# Fitting a nanobody to a Rhodococcus DUF6636 protein

The chemical problem at this site was its mixed character. The target, a DUF6636 domain-containing protein from Rhodococcus, presented aromatic side chains, charges of both signs and a glycine-containing loop, all to be matched by one nanobody (VHH).

Target sequence: PVDPARYAAVNDEVGWKSPSGNVYCKLGSTAFSSGCQATDAPVPDGADCDKPPFSADEMSKGFFLDPGKVTPMCFNQGAFGVENAQSLDYNTSISHLGYTCYSRLEAMVCDAGSGHGFVLSMQQATSN

Starting nanobody: QVQLVESGGGVVQAGGSLRLSCAASGSISNIFVMAWYRQAPGNVRRLVAAILAQNGATNYEDSVRGRFTISRDNAENTVSLQMNSLKPEDTAIYYCNVRQLLRRGGRSKDSWGQGTQVTVSS

The two are predicted to dock like this:
Amino acid sequence: PVDPARYAAVNDEVGWKSPSGNVYCKLGSTAFSSGCQATDAPVPDGADCDKPPFSADEMSKGFFLDPGKVTPMCFNQGAFGVENAQSLDYNTSISHLGYTCYSRLEAMVCDAGSGHGFVLSMQQATSN
Amino acid sequence: QVQLVESGGGVVQAGGSLRLSCAASGSISNIFVMAWYRQAPGNVRRLVAAILAQNGATNYEDSVRGRFTISRDNAENTVSLQMNSLKPEDTAIYYCNVRQLLRRGGRSKDSWGQGTQVTVSS
Repeated sequence: PVDPARYAAVNDEVGWKSPSGNVYCKLGSTAFSSGCQATDAPVPDGADCDKPPFSADEMSKGFFLDPGKVTPMCFNQGAFGVENAQSLDYNTSISHLGYTCYSRLEAMVCDAGSGHGFVLSMQQATSN
Repeated sequence: QVQLVESGGGVVQAGGSLRLSCAASGSISNIFVMAWYRQAPGNVRRLVAAILAQNGATNYEDSVRGRFTISRDNAENTVSLQMNSLKPEDTAIYYCNVRQLLRRGGRSKDSWGQGTQVTVSS
């Protein structure tokens, strides 16, 4: 586990990117302030990605995290990017505000508590 | 700058209903989330409900789920909170919040209203 203070952004938020740069994540205390989005990923089941003027290919894919809840999304904005984001090295993890995210070679894997979480990579966008 | 004006607060008996409204004006581009928070005396301000601008997805505090409904007015950048089956524990100052995403990715700005009092008598 890494020290979350090393990834501090504004306020109580921490943010990072995957080593490949495909996935950006942030954890914060307000609603819709936590989650990950990927430039390249499959459309998650349950995400409504047919929202003009944007097509699914034009949007990033990912998930919001809230306490005990994961929400699949296509994002038309950079919700989780931070300026000059540091990478969370493979085989490390970060815990903040009751969430834990694992940086794995195959995917970013985040846990919202109560058995809910997601897996996000170029090949996979799934949640439970 | 964003100005937020709450209305609809007041005194109501337990079991009753109130509808709060918040109108956002000013520099209101790139709204990402609109939300209601509340603060009871001696406590921190806590989320009650939030709605995502992109698609209307909602998030509710567990104690209000099924009783409160957040909604956004299509035309006017107004967010409302319908509060049914009110309990004395719902007594608090209710604050409107708007979060805007800035053009530099991942940065955001929160704006807050002045608050409106809700008092639920037993």

All structures and binding effects here were model predictions, so experiments might disagree. Numbering runs sequentially along each chain, not by an antibody scheme. Target residues are labelled as such, and the rest belong to the nanobody. Each candidate was built on, and compared with, the best design so far, called the baseline.

## 1. R107H

What R107H did, basically, was boost predicted binding, and it became the baseline. In CDR3, R107 had formed a salt bridge with target E83, whereas histidine only grazed target G81, V82 and E83. Giving up a salt bridge does not explain the gain.

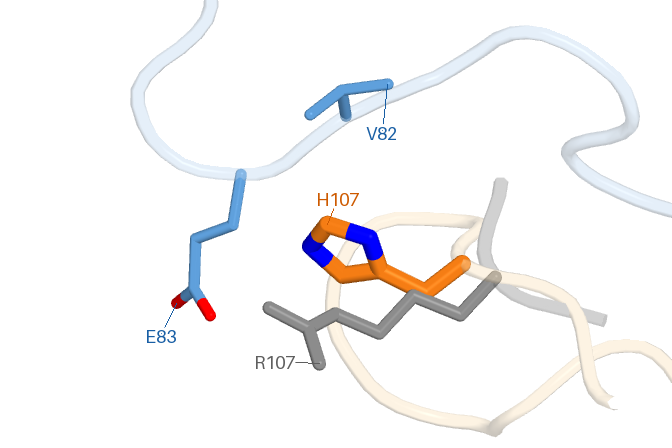
R107H beside target V82 and E83, with the old side chain gray, the new one orange and target residues blue. In every panel, a dashed line is a polar contact in that particular model; the discussion ignores those that don't recur across predictions.

## 2. F32S and N59Y

Where F32S and N59Y were made, modelled affinity was roughly preserved, so the baseline stayed. Serine lost the CDR1 phenylalanine's packing against target F64 and A79. In CDR2, tyrosine traded a hydrogen bond to target D66 for broader packing and a bond to the backbone of target P67. The two effects may have cancelled.

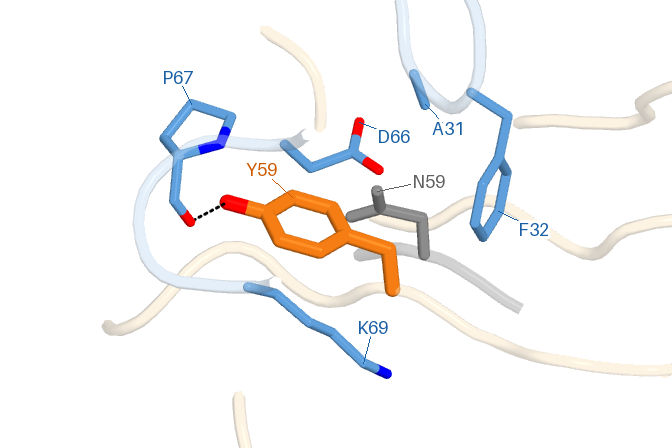
N59Y with target A31, F32, D66, P67 and K69.

## 3. R99P and H107E

The predicted change for R99P with H107E was a large decrease in binding, and the pair was dropped. No reliable pose emerged. Proline could not supply R99's hydrogen bond to target T30, and glutamate risked repelling target E83, so either could have been responsible.

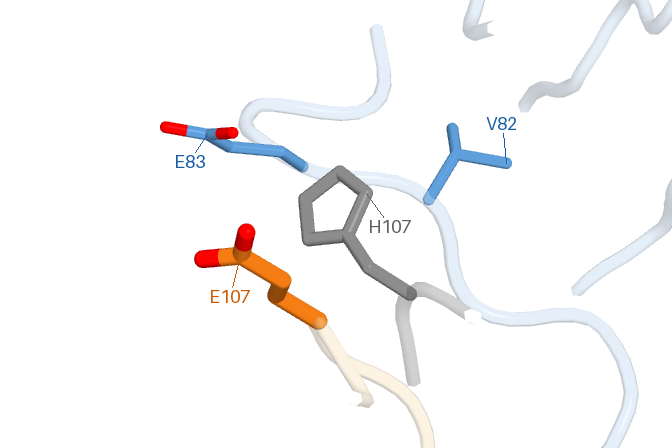
H107E with target V82 and E83.

## 4. R104D and S108T

Against the baseline, R104D with S108T was predicted to bind better, and both were kept. Position 104 exchanged its salt bridge with target E83 for a light touch on target G78, while T108 remained peripheral, near target V10, E13 and K26. Elsewhere, N30 gained a hydrogen bond to target Q77 and Y37 one to the backbone of target A31, though N59 lost its bond to target D66. The benefit may have been indirect.

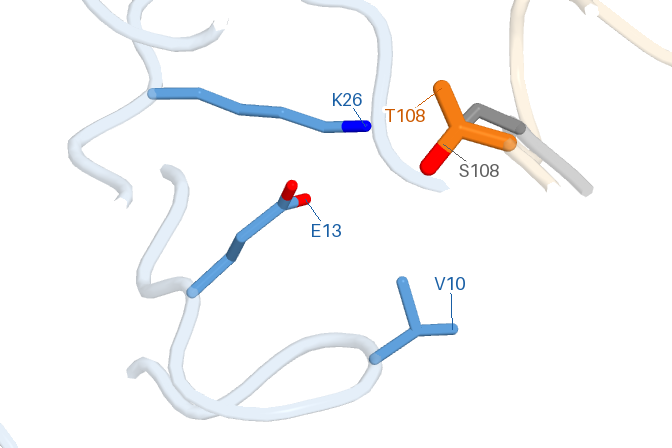
S108T with target V10, E13 and K26.

## 5. F32Y

On this prediction, F32Y would make binding weaker, so phenylalanine stayed. Both rings lay against target F64 and A79. The added hydroxyl may have suited that greasy patch poorly, although the contacts showed no clear cause.

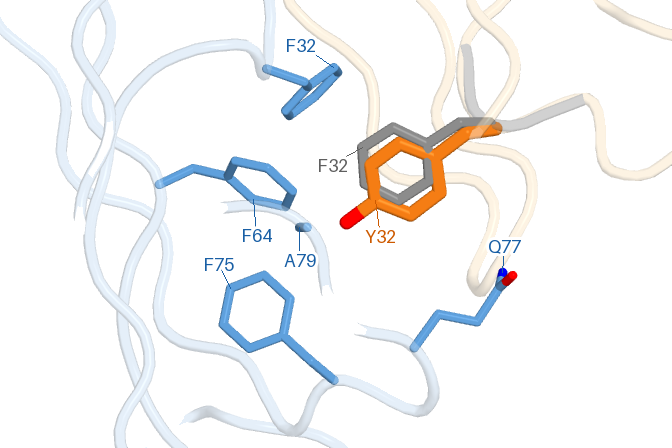
F32Y with target F32, F64, F75, Q77 and A79.

## 6. V33A and G105A

Binding-wise, the V33A and G105A candidate was impaired in the model and was discarded. A33 still met target F32, but with less nonpolar surface to offer. Position 105 shifted from brushing target G78 and G81 to brushing target E83, perhaps because a methyl group changed the CDR3 turn.

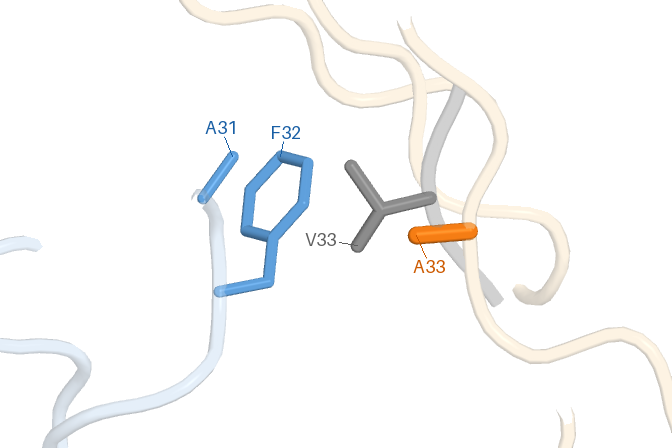
V33A with target A31 and F32.

## 7. A53V and G106A

What A53V and G106A did together was strengthen predicted binding, giving a new baseline. Position 53 had no stable target contact either way. Position 106 went from glancing contacts to packing on target V82 and forming a backbone-to-backbone hydrogen bond with target G81, while D104 bonded to the backbone of target G78. Alanine plausibly steadied the loop, though it was not tested alone.

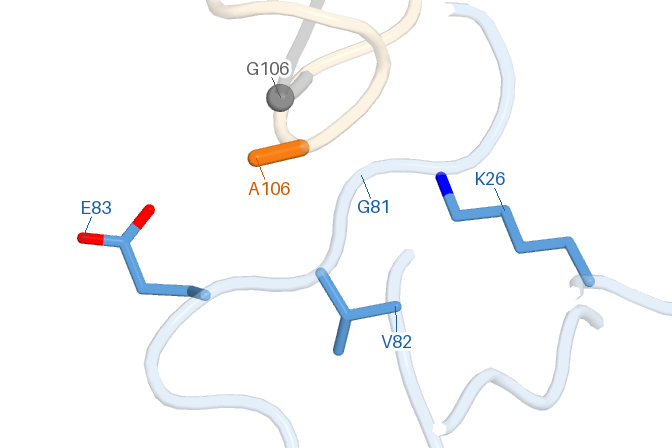
G106A with target K26, G81, V82 and E83.

## 8. D104R and A106G

Where D104R and A106G restored the starting residues, computed affinity fell sharply, and neither was kept. Arginine lost aspartate's hold on target G78 and G81. Glycine kept the backbone bond to target G81 and added one to target K26, but no longer packed on target V82. R103 also lost its salt bridge with target E83, suggesting a wider disturbance of CDR3.

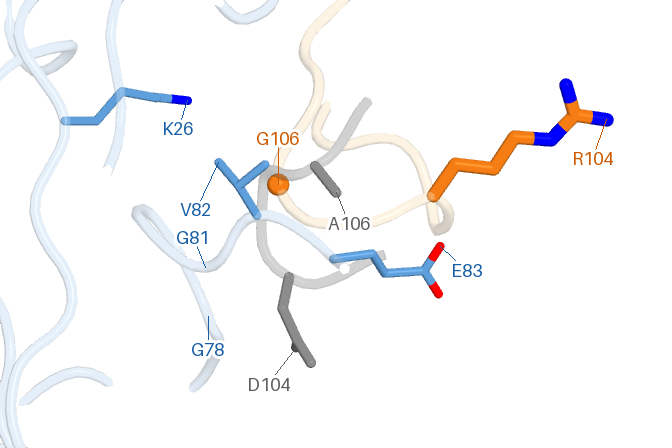
A106G and D104R with target K26, G78, G81, V82 and E83.

## 9. V33W and Q54N

For V33W with Q54N, the model returned a steep loss of binding, leaving the baseline in place. The complex could not be placed with confidence. Tryptophan may have been too bulky against target F32, and asparagine too short to repeat Q54's hydrogen bonds to the backbone of target C74 and N76.

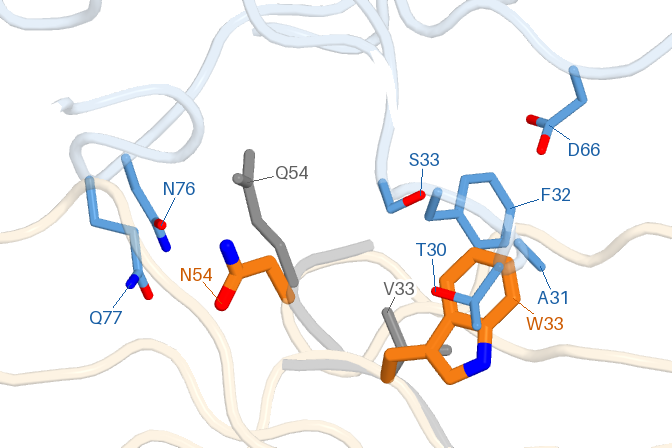
Q54N and V33W laid onto the earlier design's pose, with target T30, A31, F32, S33, D66, N76 and Q77.

## 10. Q54D and A106G

Compared with the baseline, Q54D with A106G was predicted to be a far poorer binder and was rejected. Aspartate found a salt bridge with target K51 but gave up glutamine's bonds to the backbone of target C74 and N76. G106 merely skimmed target G81. The new charge pair apparently could not repay those losses.

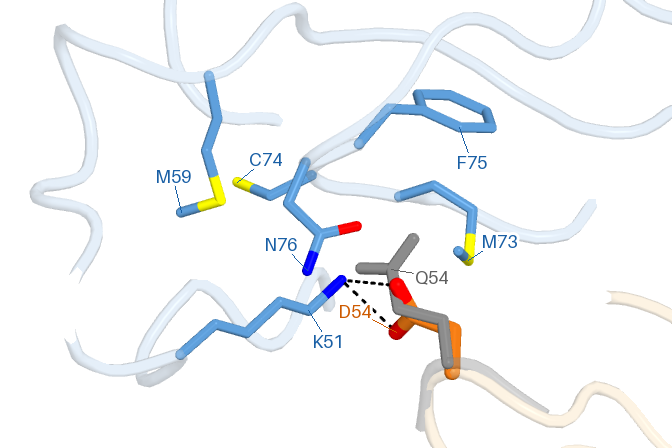
Q54D with target K51, M73, C74, F75 and N76.

## 11. L52E

On this prediction, L52E would make binding little different, and leucine was retained. Leucine had packed against target F32, F64 and M73, while glutamate reached only target F32. The contacts did not explain why a charge was tolerated beside this hydrophobic patch.

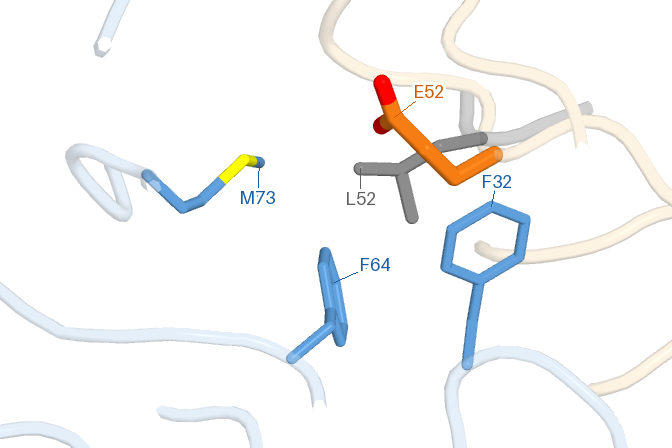
L52E with target F32, F64 and M73.

## 12. A106L and T108D

In predicted binding, the A106L and T108D candidate was badly impaired, so it went no further. Leucine lost the backbone bond to target G81, possibly because its bulk displaced the loop. D108 swapped packing on target V10 for a salt bridge with target K26, but also sat near the like charge of target E13.

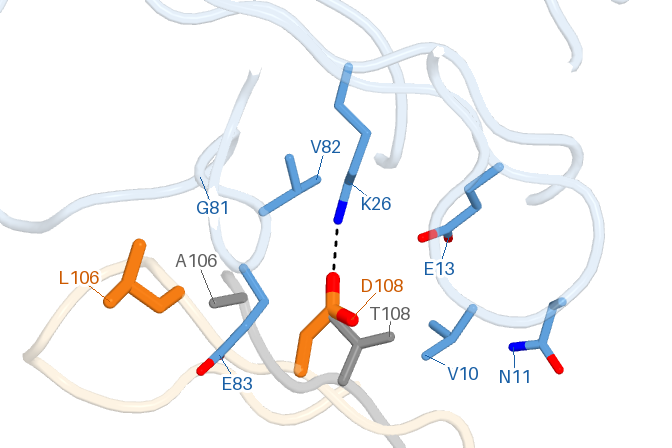
A106L and T108D with target V10, E13, K26, G81, V82 and E83.

## 13. N55T and G105R

What N55T and G105R did was greatly reduce predicted binding, and both were dropped. No trustworthy pose remained. N55 had only brushed target M73, whereas G105's backbone had bonded to target K26. A bulky cation beside that lysine seemed the likelier problem.

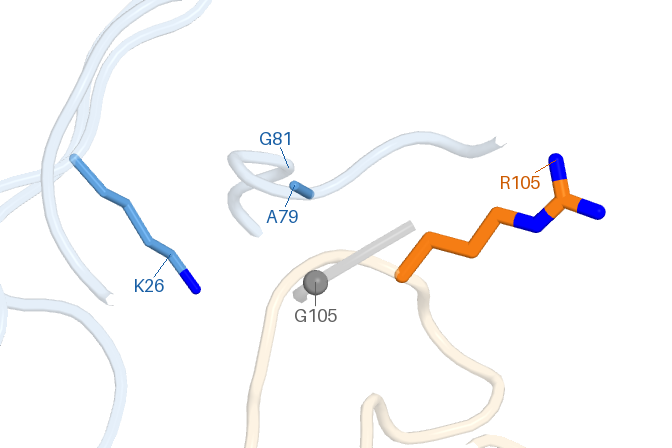
G105R laid onto the earlier design's pose, with target K26, A79 and G81.

## 14. N55D and H107Y

Where N55D and H107Y were made, modelled affinity climbed, and this became the baseline. Aspartate replaced the faint contact with target M73 by a salt bridge with target K51, and Q54 kept its backbone partners. Neither residue at 107 held a steady contact, although neighbouring T108 gained a hydrogen bond to target E13. The salt bridge was the most direct explanation, but it was not isolated.

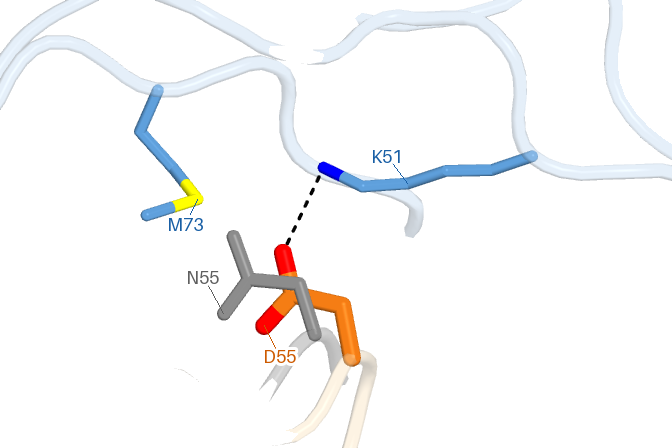
N55D with target K51 and M73.

## 15. G105R and A106Q

The computed result for G105R with A106Q was a large drop in binding, so the baseline stood. Position 105 lost its backbone bond to target K26, position 106 its bond to target G81, and D104 its bond to target G78. Larger side chains seemed to pry this stretch away from the target.

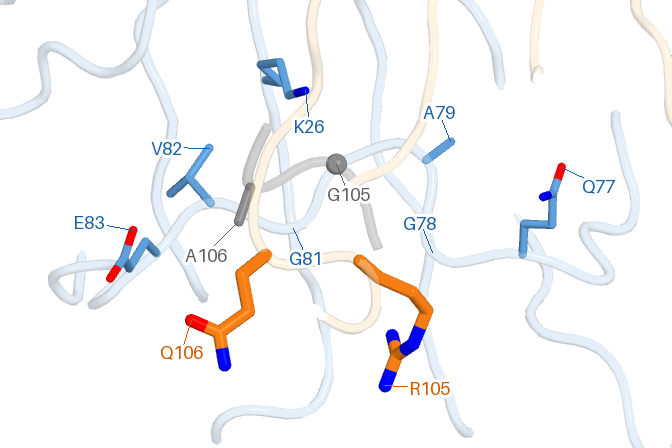
A106Q and G105R with target K26, G78, A79, G81, V82 and E83.

## 16. D55M and G105T

Against the baseline, D55M with G105T was expected to bind much worse and was set aside. The model found no convincing pose. Methionine could not form the salt bridge with target K51, and branched threonine may have distorted the backbone that met target K26.

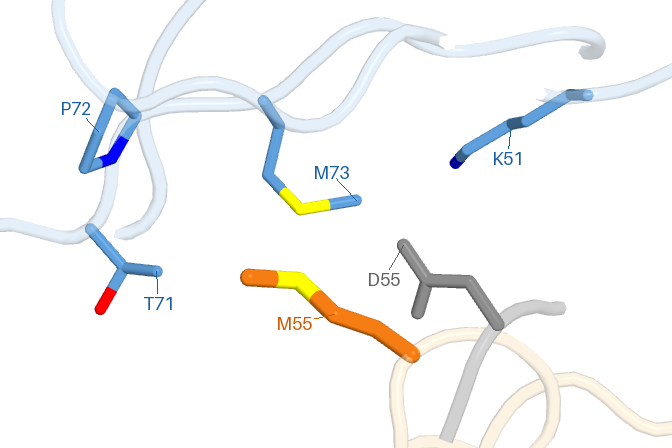
D55M with target K51, T71, P72 and M73.

## 17. D110Q

On this prediction, D110Q would weaken binding, so aspartate stayed. Glutamine removed a like charge near target E13, but also lost the packing on target T30. R99's salt bridge with target E13 disappeared, as did the Y37 and L47 contacts with target A31. D110 may have helped position its neighbours despite the apparent repulsion.

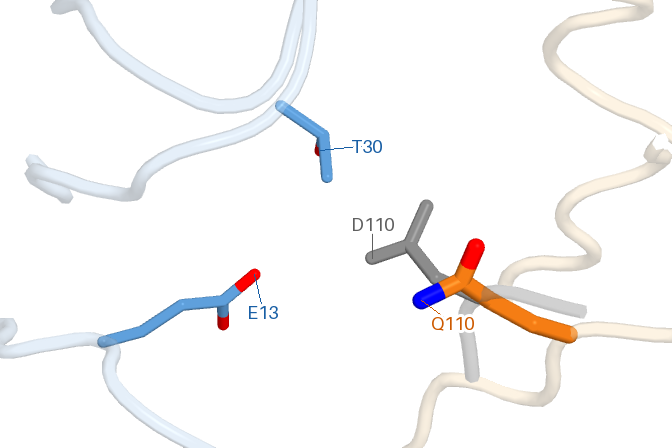
D110Q with target E13 and T30.

## 18. D104T and G105S

Binding-wise, the D104T and G105S candidate was predicted to be severely impaired, and it was not kept. Its pose was too uncertain to read. Both mutations altered residues that had hydrogen-bonded to the target, D104 to target G78 and G81 and G105 to target K26, so the blame could not be divided.

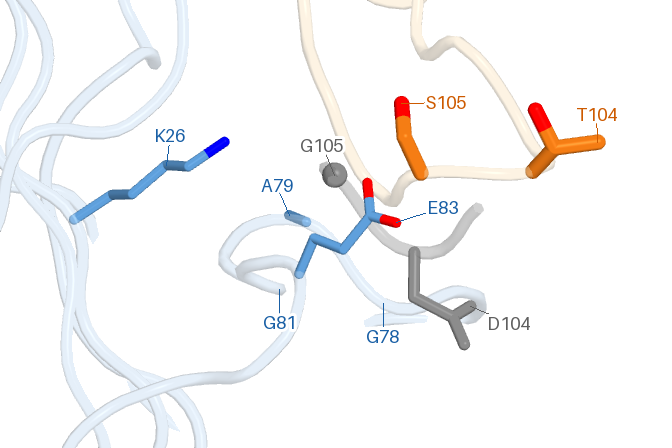
D104T and G105S laid onto the earlier design's pose, with target K26, G78, A79, G81 and E83.

## What this target wants from a binder

The best design was candidate 14, carrying A53V, N55D, R104D, G106A, R107Y and S108T. It had a confidently modelled interface and was predicted to bind far better than the start.

Final nanobody: QVQLVESGGGVVQAGGSLRLSCAASGSISNIFVMAWYRQAPGNVRRLVAAILVQDGATNYEDSVRGRFTISRDNAENTVSLQMNSLKPEDTAIYYCNVRQLLRDGAYTKDSWGQGTQVTVSS

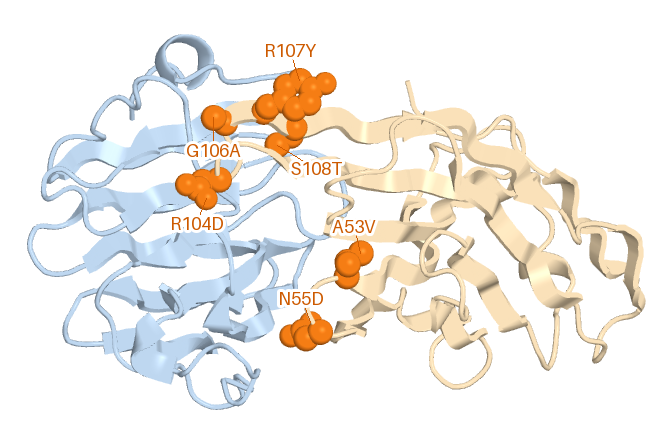
The final complex, with the target pale blue, the binder pale orange and side chains that differ from the start as orange spheres.

The predictions favored a compact CDR3 stretch making backbone hydrogen bonds: D104 with target G78 and G81, G105 with target K26, and A106 with target G81. Every candidate that replaced G105 or A106 lost ground, though each carried a second mutation.

They also favored nonpolar F32 and V33 against the target's aromatic patch, where L52 proved more tolerant. Glutamine suited position 54, reaching the backbone of target C74 and N76, with aspartate at 55 facing target K51. R99 and R103 paired with target E13 and E83, and D110 was worth keeping against target T30.

The predictions argued against any side chain at 105, bulk at 106, a shorter residue at 54 and tyrosine at 32. New salt bridges were a poor trade when the candidate also lost hydrogen bonds to the target's backbone.